# Mutating an antibody Fv against a Bacillus DUF3219 family protein

The target is a DUF3219 family protein from Bacillus, or possibly one domain of it: MERELINVYLFKTGEAYPISIKHMTFSDFKTFHQYIEQYGLNYDVPDSDEREKYTIKEVDFTLVKKDVKTKVFEVYMTFKKRE

The starting Fv, numbered sequentially along each chain: VH: QVQLQQSGADLVRPGASVKLSCTASGFTITDYVMHWVKQRPEQGLEWIGRIIPVNGDTKYAPKFQDKATLTADTSSNTAYLQLSSLTSEDTAVYYCGRESLGISWGQGTTLTVSS VL: DIVMTQSQKLMSTSVGDRVSITCKASQIVNINLAWYQQKPGQSPKPLIYLEQMRDTGVPDRFTGSGSGTDFTLTINNVQSDDLADYFCLQDKQGPVTFGAGTKLELK

Here is the predicted structure of the unmutated complex.
């Protein structure tokens, strides 16, 4: 688990397609998760002065068997707009 | 210490093939995605492709699909870039990179293709 | 392919200034945007990844901001050590593509 490569899928709530897919170690994921918990995920709205801030709604871990010898965590992070 | 040590500068003739190496220390390449890029002064950085060493899966930019072959030797903790049918257009600095939250690059290998 | 455009090729500045380097993607890349610093004869050094997250050891005077396609690297209180090429990178969609770079120099 310590050095496992994980696939992280990032979603906005209610959207069928991920906004991003990242490959990282579990340690890197913990660093990313802590950063987003502290600062949120911020977007400038295109063609606007508005900014949107998103927070983590949920995180799901799924262990996927890739072959006889290889297991990989897939992590699904869903973000919601901050009120 | 996390390091990527790339093979030394190489001078090769047109038409030959070359195999550039990238040896990792401080981490195990089977835990990461490994990238290769080409840099020339007038053309900037170009992504060649990436390999997932744990299973050998590769993807290439279309421009490099018939030029480059990515491999990895997990027992030596080394990624390789093989370039075939070399021309003067292949003269460049080549970087390998470990994908984490961002990509950390090795020191680069200068390849010169000259008659 | 997603084209990354840095419209400024060269920017002249003074120590202590604030500079903004822009990068525009031809398609939405959202947070799959990174900024790199490269000095002559050196490999690229990561500054910002995931659009706004500073790499370890990068001073907080470097900030990344943007929207789905329009991104900015801001350097506050420019130091002489900041003279380098700066380029953006997207990894939302293969192939990975790079901006052509913006060279920062002192007046």
């Amino acid at each position: 688990m310590e050095r496992e490569l994980i696939n992280v899928y990032l979603f906005k709530t209610g959207e069928a397609y991920p906004i991003s897919i990242k490959h990282m170690t579990f340690s890197d994921f913990k660093t990313f998760h802590q950063y987003i918990e502290q600062y949120g995920l911020n977007y400038d709205v295109p063609d606007s002065d508005e900014r949107e801030k998103y927070t983590i709604k949920e995180v799901d871990f799924t262990l996927v068997k890739k072959d006889v010898k290889t297991k990989v965590f897939e992590v699904y992070m869903t973000f919601k707009k901050r009120e | 210490q996390v390091q990527l040590q790339q093979s030394g500068a190489d001078l090769v003739r047109p038409g030959a093939s070359v195999k550039l190496s990238c040896t990792a220390s401080g981490f195990t390449i089977t835990d990461y995605v490994m990238h290769w890029v080409k840099q020339r002064p007038e053309q900037g950085l170009e992504w060649i492709g990436r390999i997932i060493p744990v299973n050998g899966d590769t993807k290439y930019a279309p421009k490099f699909q018939d030029k480059a072959t990515l491999t990895a030797d997990t027992s030596s903790n080394t990624a390789y870039l093989q370039l075939s049918s070399l021309t003067s257009e292949d003269t460049a600095v080549y970087y390998c990179g470990r994908e984490s939250l961002g990509i950390s690059w090795g020191q680069g290998t200068t390849l010169t293709v000259s008659s | 392919d997603i084209v990354m455009t840095q419209s400024q090729k060269l920017m002249s500045t003074s120590v202590g200034d604030r500079v903004s380097i822009t990068c525009k993607a031809s398609q939405i890349v959202n947070i799959n945007l990174a900024w790199y610093q490269q000095k002559p004869g050196q490999s690229p050094k990561p500054l910002i990844y995931l659009e706004q997250m500073r790499d370890t050891g990068v001073p907080d005077r470097f900030t990344g901001s943007g929207s789905g396609t329009d991104f900015t690297l801001t350097i506050n209180n420019v130091q002489s050590d900041d003279l380098a090429d700066y380029f953006c990178l997207q990894d939302k969609q293969g192939p990975v593509t790079f901006g052509a770079g913006t060279k920062l120099e002192l007046k």

All structures and binding outcomes here are computational predictions, not assay results.

## Trial 1: light-chain p.Leu50His

Problem: Is this CDR-L2 mutation predicted to lose or gain affinity relative to the reference, currently the starting design?

Solution: It loses predicted affinity, so Leu50 stays. Neither design settles into a reliable pose, leaving no contacts to explain why.

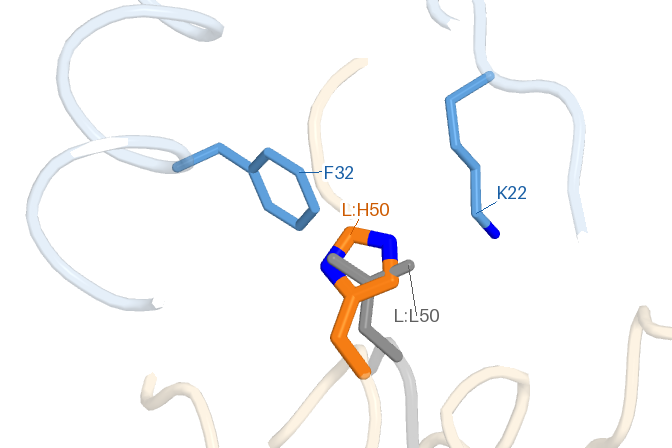
Light-chain p.Leu50His, with the old side chain gray, the new one orange, and target Lys22 and Phe32 blue. In every panel, a dashed line is a polar contact in that particular model; the text goes by what most predictions agree on, which may be fewer bonds.

## Trial 2: light-chain p.Glu51Leu

Problem: True or false: this CDR-L2 variant is predicted to bind less tightly than the reference.

Solution: False; it is predicted to bind more tightly and becomes the reference. A credible pose emerges, with Leu51 grazing target Asn42. So light a contact explains little, but removing a charge may make this loop easier to bury.

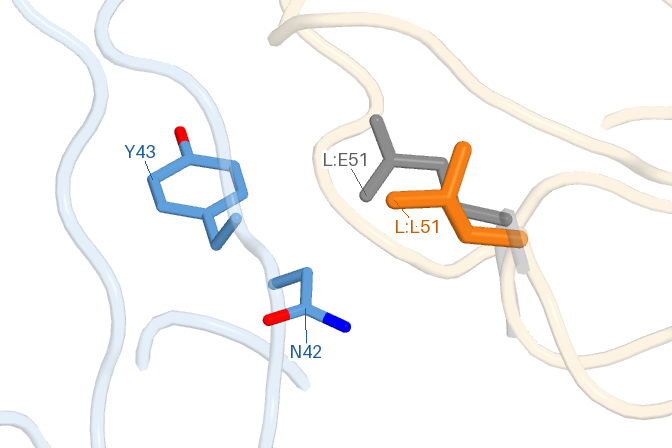
Light-chain p.Glu51Leu with target Asn42 and Tyr43.

## Trial 3: heavy-chain p.Val33Ile

Problem: True or false: this CDR-H1 mutation changes predicted binding very little.

Solution: True, and the reference stands. Val33 rests against target Leu5 and His23, whereas the larger isoleucine makes no lasting contact. Light-chain Asn30 also lets go of target Tyr43. These contacts appear dispensable in this design.

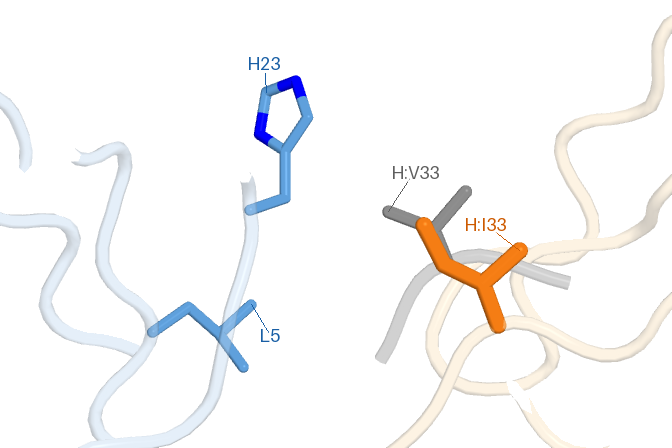
Heavy-chain p.Val33Ile with target Leu5 and His23.

## Trial 4: light-chain p.Leu33Val and p.Gln93Lys

Problem: Would a variant with these CDR-L1 and CDR-L3 mutations be expected to outbind the reference?

Solution: Probably not; it falls short, and both are dropped. Neither position steadily touches the target before or after, but light-chain Ile31 loses its packing against target Leu10. The effect may be indirect and cannot be assigned to either mutation.

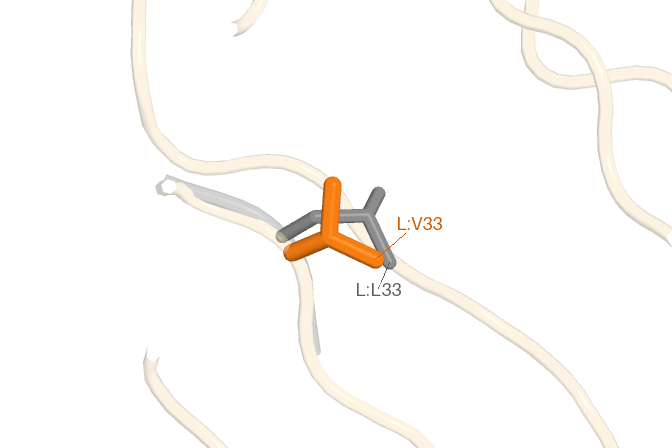
Light-chain p.Leu33Val, with no target residue close enough to draw.

## Trial 5: heavy-chain p.Tyr32Asp

Problem: True or false: with this CDR-H1 mutation, modelled binding falls below that of the reference.

Solution: True, far below, so Tyr32 stays. Its ring lies against target Thr25, and with aspartate the complex has no dependable pose. A short, acidic side chain probably cannot cover that surface and may be repelled by target Asp28.

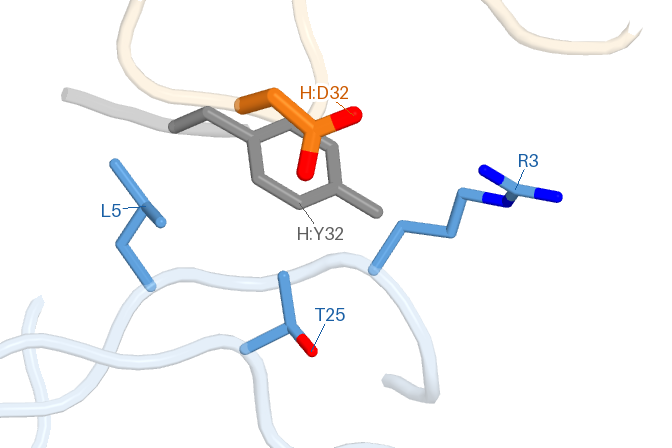
Heavy-chain p.Tyr32Asp with target Arg3, Leu5 and Thr25.

## Trial 6: light-chain p.Asp91Leu

Problem: A colleague expects this CDR-L3 variant to bind more poorly than the reference. Do the predictions agree?

Solution: Yes, and the mutation is discarded. Asp91 forms a salt bridge with target Lys22. Leucine is similar in size but cannot pair with a charge, which plausibly explains why the pose becomes uncertain.

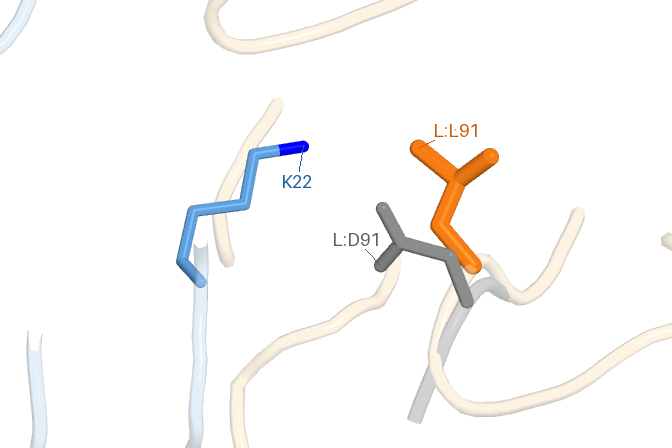
Light-chain p.Asp91Leu with target Lys22.

## Trial 7: light-chain p.Leu51Ile

Problem: Could you tell me whether this CDR-L2 variant loses or gains predicted affinity against the reference?

Solution: It loses predicted affinity, so Leu51 stays. Leucine only brushes target Asn42, yet its isomer leaves no reliable pose. The contacts do not explain this, though branching next to the backbone may suit the loop poorly.

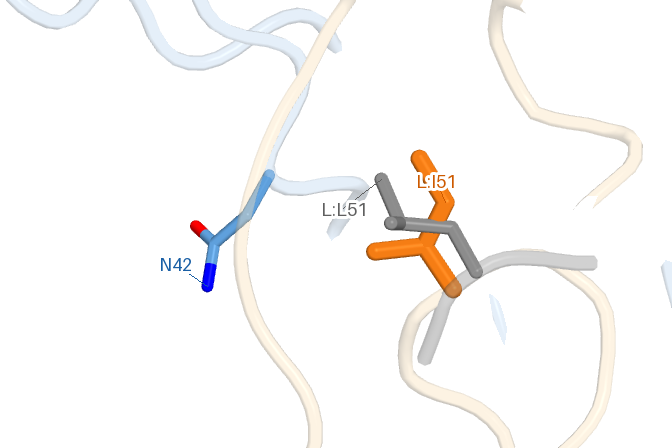
Light-chain p.Leu51Ile with target Asn42.

## Trial 8: light-chain p.Lys92Gln

Problem: True or false: this CDR-L3 variant is computed to bind less tightly than the reference.

Solution: False; computed binding tightens, making this the new reference. Both side chains just skim target Ile19, but contacts shift elsewhere. Light-chain Asn32 now packs against target Ser20 and hydrogen-bonds to the Ile19 backbone, while heavy-chain Leu101 reaches target Phe32.

In exchange, light-chain Asn30 loses its hydrogen bonds to target Ile19 and Tyr43, and heavy-chain Glu99 loses its salt bridge to target Lys22. Removing a positive charge beside Asp91 may ease the approach to that lysine.

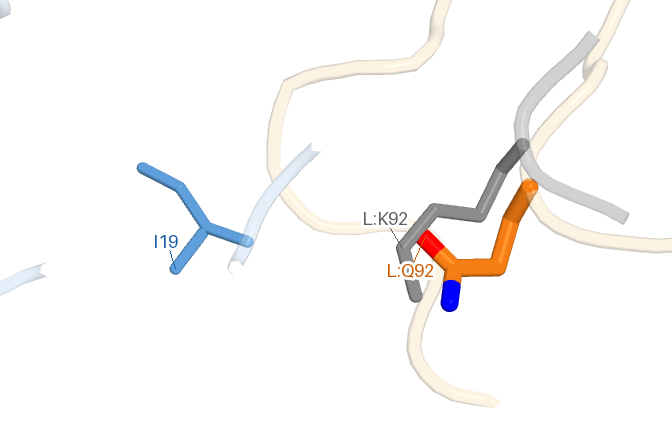
Light-chain p.Lys92Gln with target Ile19.

## Trial 9: light-chain p.Gln52Leu

Problem: True or false: this CDR-L2 mutation leaves predicted binding close to that of the reference.

Solution: False; predicted binding deteriorates sharply, and Gln52 is kept. Glutamine packs against target Tyr35, bonds to it through its own main chain, and hydrogen-bonds to the backbone of target Gly40 and Asn42. Leucine lacks the side-chain amide, a likely reason that no convincing pose survives.

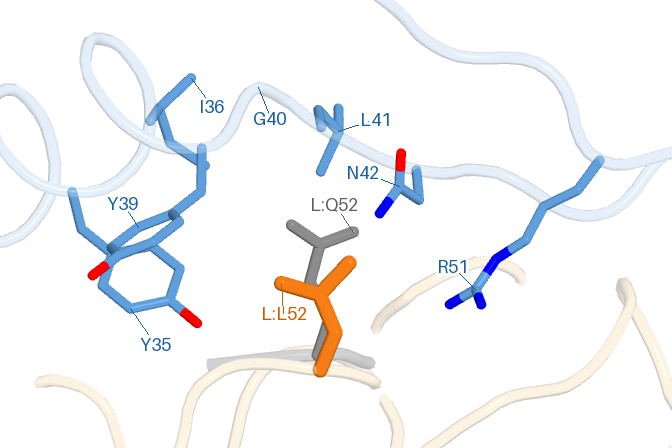
Light-chain p.Gln52Leu with target residues including Tyr35, Gly40 and Asn42.

## Trial 10: light-chain p.Asn30Lys and p.Asn32Ser

Problem: If this CDR-L1 variant were built, would it be expected to beat the reference at binding?

Solution: Probably not; it falls far short and is set aside. In the reference, Asn30 packs against target Ile19, while Asn32 lies on target Ser20 and hydrogen-bonds to it and the Ile19 backbone. The variant has no trustworthy pose. Serine may be too short, or lysine unwelcome near target Lys22, but the trial cannot separate the two.

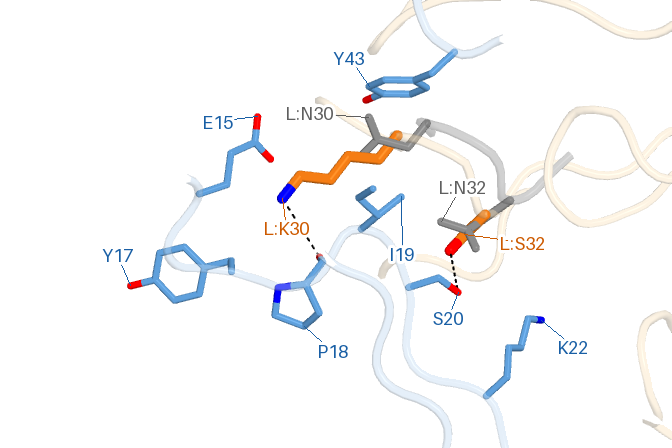
Light-chain p.Asn30Lys and p.Asn32Ser with target residues including Ile19, Ser20, Lys22 and Tyr43.

## Trial 11: light-chain p.Leu51Ala

Problem: True or false: with this CDR-L2 mutation, the Fv is predicted to bind less well than the reference.

Solution: True, much less well, so Leu51 remains. Alanine loses the light touch on target Asn42, and its neighbors rearrange. Light-chain Gln52 gains contacts with Asn42 but releases the target Gly40 backbone, and light-chain Ser67 meets target Tyr43.

Light-chain Met53 also leaves target Thr31, and framework Gly66 of the same chain loses its backbone bond to target Asp44. Suitably shaped bulk at position 51 may hold this region in register.

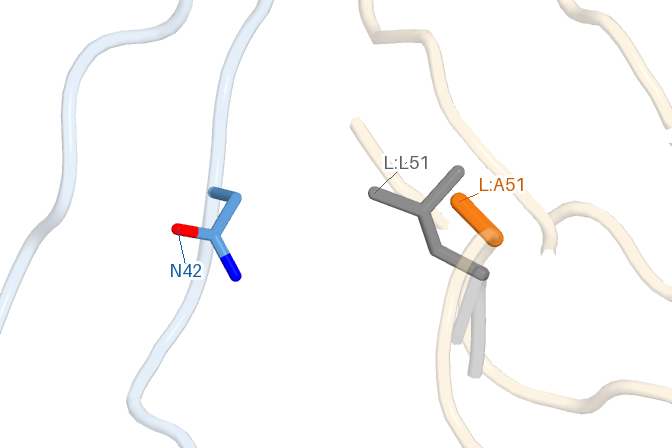
Light-chain p.Leu51Ala with target Asn42.

## Trial 12: heavy-chain p.Leu101His

Problem: My colleague expects this CDR-H3 variant to bind more poorly than the reference. What is your opinion?

Solution: The predictions side with your colleague by a wide margin, and Leu101 stays. It nestles against target Met24 and the helix residues Asp28, Thr31 and Phe32. With histidine the pose is no longer dependable, probably because a flat, polar ring suits this largely nonpolar patch poorly.

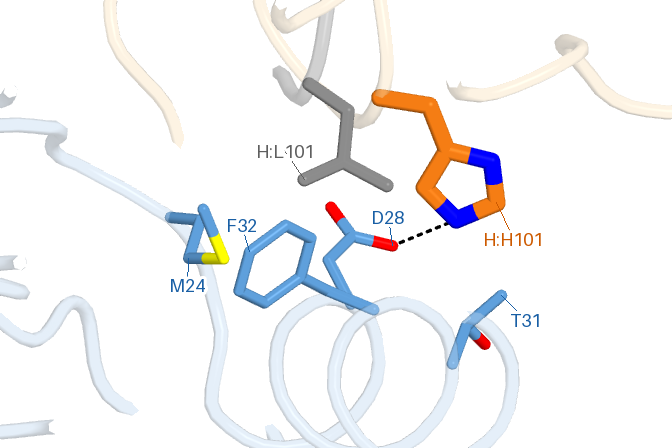
Heavy-chain p.Leu101His with target Met24, Asp28, Thr31 and Phe32.

## Trial 13: light-chain p.Asn32Asp

Problem: Does this CDR-L1 variant lose or gain modelled affinity relative to the reference?

Solution: It gains modelled affinity and becomes the reference. Aspartate keeps the packing and hydrogen bond with target Ser20 and adds a salt bridge to target Lys22. That charge pairing seems to outweigh losing both the bond to the target Ile19 backbone and the contact between heavy-chain Leu101 and target Phe32.

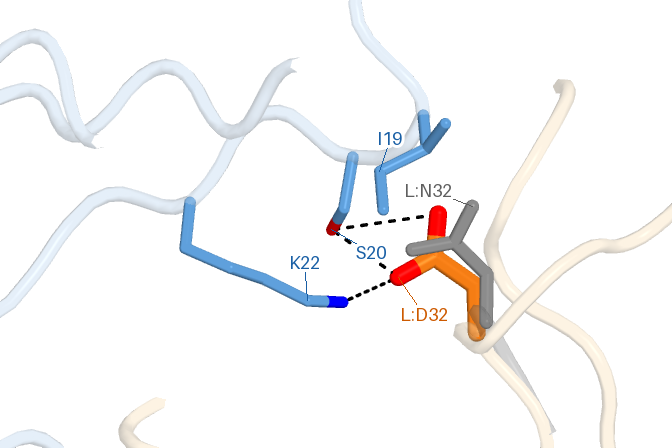
Light-chain p.Asn32Asp with target Ile19, Ser20 and Lys22.

## Trial 14: light-chain p.Asn30Ile

Problem: True or false: this CDR-L1 variant is predicted to bind less tightly than the reference.

Solution: True, far less tightly, so Asn30 is retained. Asparagine packs against target Ile19, whereas isoleucine lies against target Tyr43 and Pro46. Light-chain Leu51 also reaches Tyr43, and heavy-chain Leu101 regains target Phe32.

However, light-chain Ile31 and Gln52 stop packing against target Ser20 and Tyr35, respectively, and light-chain Gly66 loses its backbone bond to target Asp44. The new hydrophobic contacts may pull the light chain out of position.

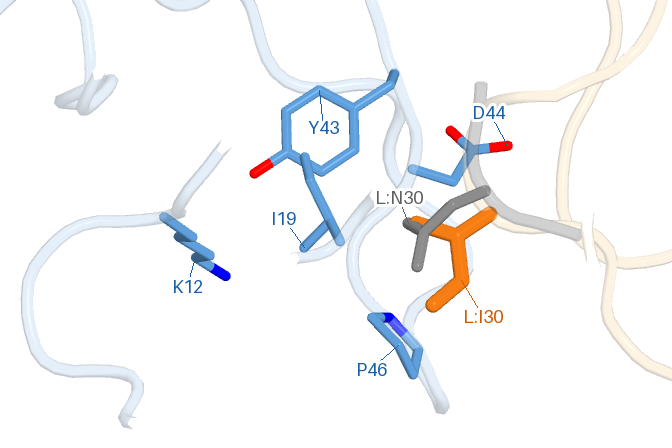
Light-chain p.Asn30Ile with target residues including Ile19, Tyr43 and Pro46.

## Trial 15: heavy-chain p.Tyr32Arg

Problem: True or false: this CDR-H1 mutation makes little difference to predicted binding.

Solution: True, and the reference keeps Tyr32. Arginine trades packing against target Thr25 for a salt bridge to target Asp28, while heavy-chain Asp31 comes to rest against target Arg3. The exchange appears even, suggesting that this position accepts a long or aromatic side chain more readily than a short acid.

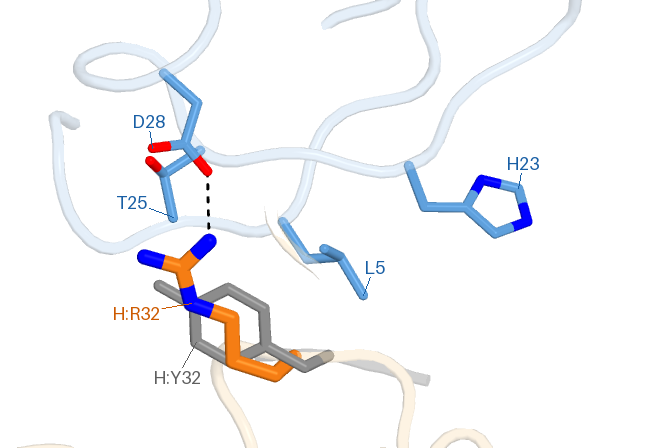
Heavy-chain p.Tyr32Arg with target Leu5, His23, Thr25 and Asp28.

## Trial 16: light-chain p.Asp91Tyr

Problem: Would this CDR-L3 variant be expected to bind better than the reference?

Solution: Probably not; it falls well short, so Asp91 stays. Tyrosine packs against target Lys22 but cannot replace the salt bridge. Together with the leucine trial, this suggests that the negative charge matters more than covering the lysine.

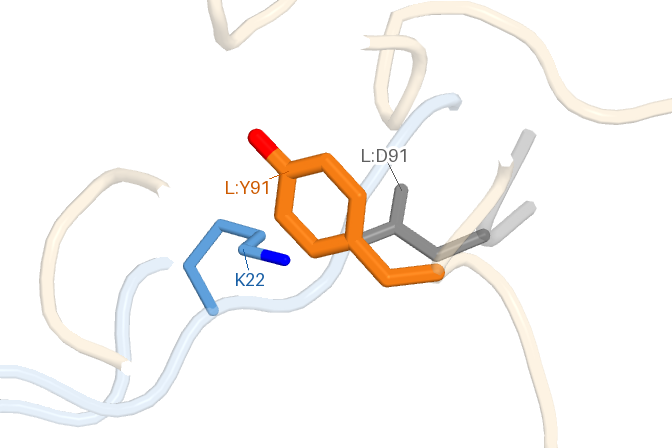
Light-chain p.Asp91Tyr with target Lys22.

## Trial 17: heavy-chain p.Thr28Leu and light-chain p.Leu51Phe

Problem: True or false: with these CDR-H1 and CDR-L2 mutations, predicted binding no longer matches up to the reference.

Solution: False; predicted binding improves, and both are carried forward. Heavy-chain Leu28 only grazes target Arg3, against which threonine packs. Light-chain Phe51 goes beyond leucine's faint contact, packing against target Asn42 and Tyr43.

Light-chain Asn30 gains packing with Tyr43, and Gln52 adds a hydrogen bond to target Tyr35, though light-chain Leu50 and Gln52 stop packing against target Lys22 and Leu41, respectively. The broad ring plausibly covers the strand well, but neither mutation is tested alone.

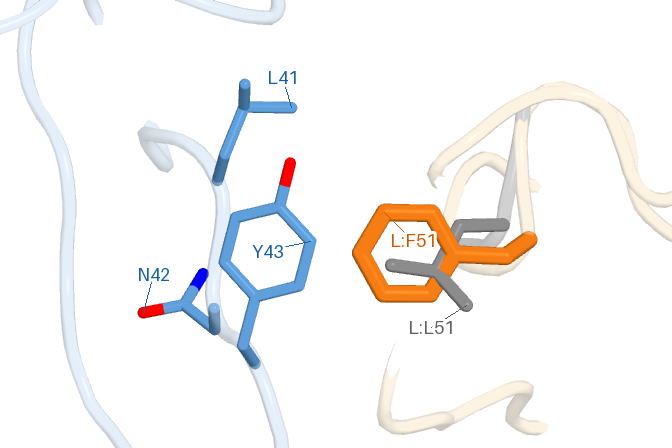
Light-chain p.Leu51Phe with target Leu41, Asn42 and Tyr43.

## What this target wants from a binder

The best design comes from trial 17, with a well-defined modelled interface and far better predicted binding than the start. It carries heavy-chain p.Thr28Leu and light-chain p.Asn32Asp, p.Glu51Phe and p.Lys92Gln.

Its sequence is: VH: QVQLQQSGADLVRPGASVKLSCTASGFLITDYVMHWVKQRPEQGLEWIGRIIPVNGDTKYAPKFQDKATLTADTSSNTAYLQLSSLTSEDTAVYYCGRESLGISWGQGTTLTVSS VL: DIVMTQSQKLMSTSVGDRVSITCKASQIVNIDLAWYQQKPGQSPKPLIYLFQMRDTGVPDRFTGSGSGTDFTLTINNVQSDDLADYFCLQDQQGPVTFGAGTKLELK

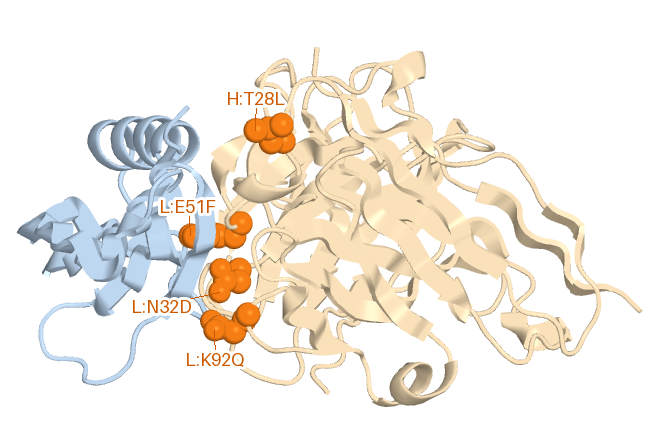
The final complex, with the target pale blue, the binder pale orange, and side chains that differ from the start as orange spheres.

The predictions favor acids at light-chain positions 32 and 91 to pair with target Lys22, and neutral glutamine over lysine at 92. Along the target strand at Asn42 and Tyr43, they favor leucine or phenylalanine at light-chain 51 and asparagine at 30. Light-chain Gln52 supplies an amide for hydrogen bonds around target Tyr35, Gly40 and Asn42, while Gly66 bonds to the target Asp44 backbone.

On the heavy chain, they favor nonpolar Leu101 against target Met24 and the neighboring helix, and tyrosine or arginine at position 32.

They disfavor uncharged replacements for light-chain Asp91, glutamate, alanine or isoleucine at 51, histidine at 50, leucine at 52 and isoleucine at 30. On the heavy chain, they disfavor aspartate at 32 and histidine at 101.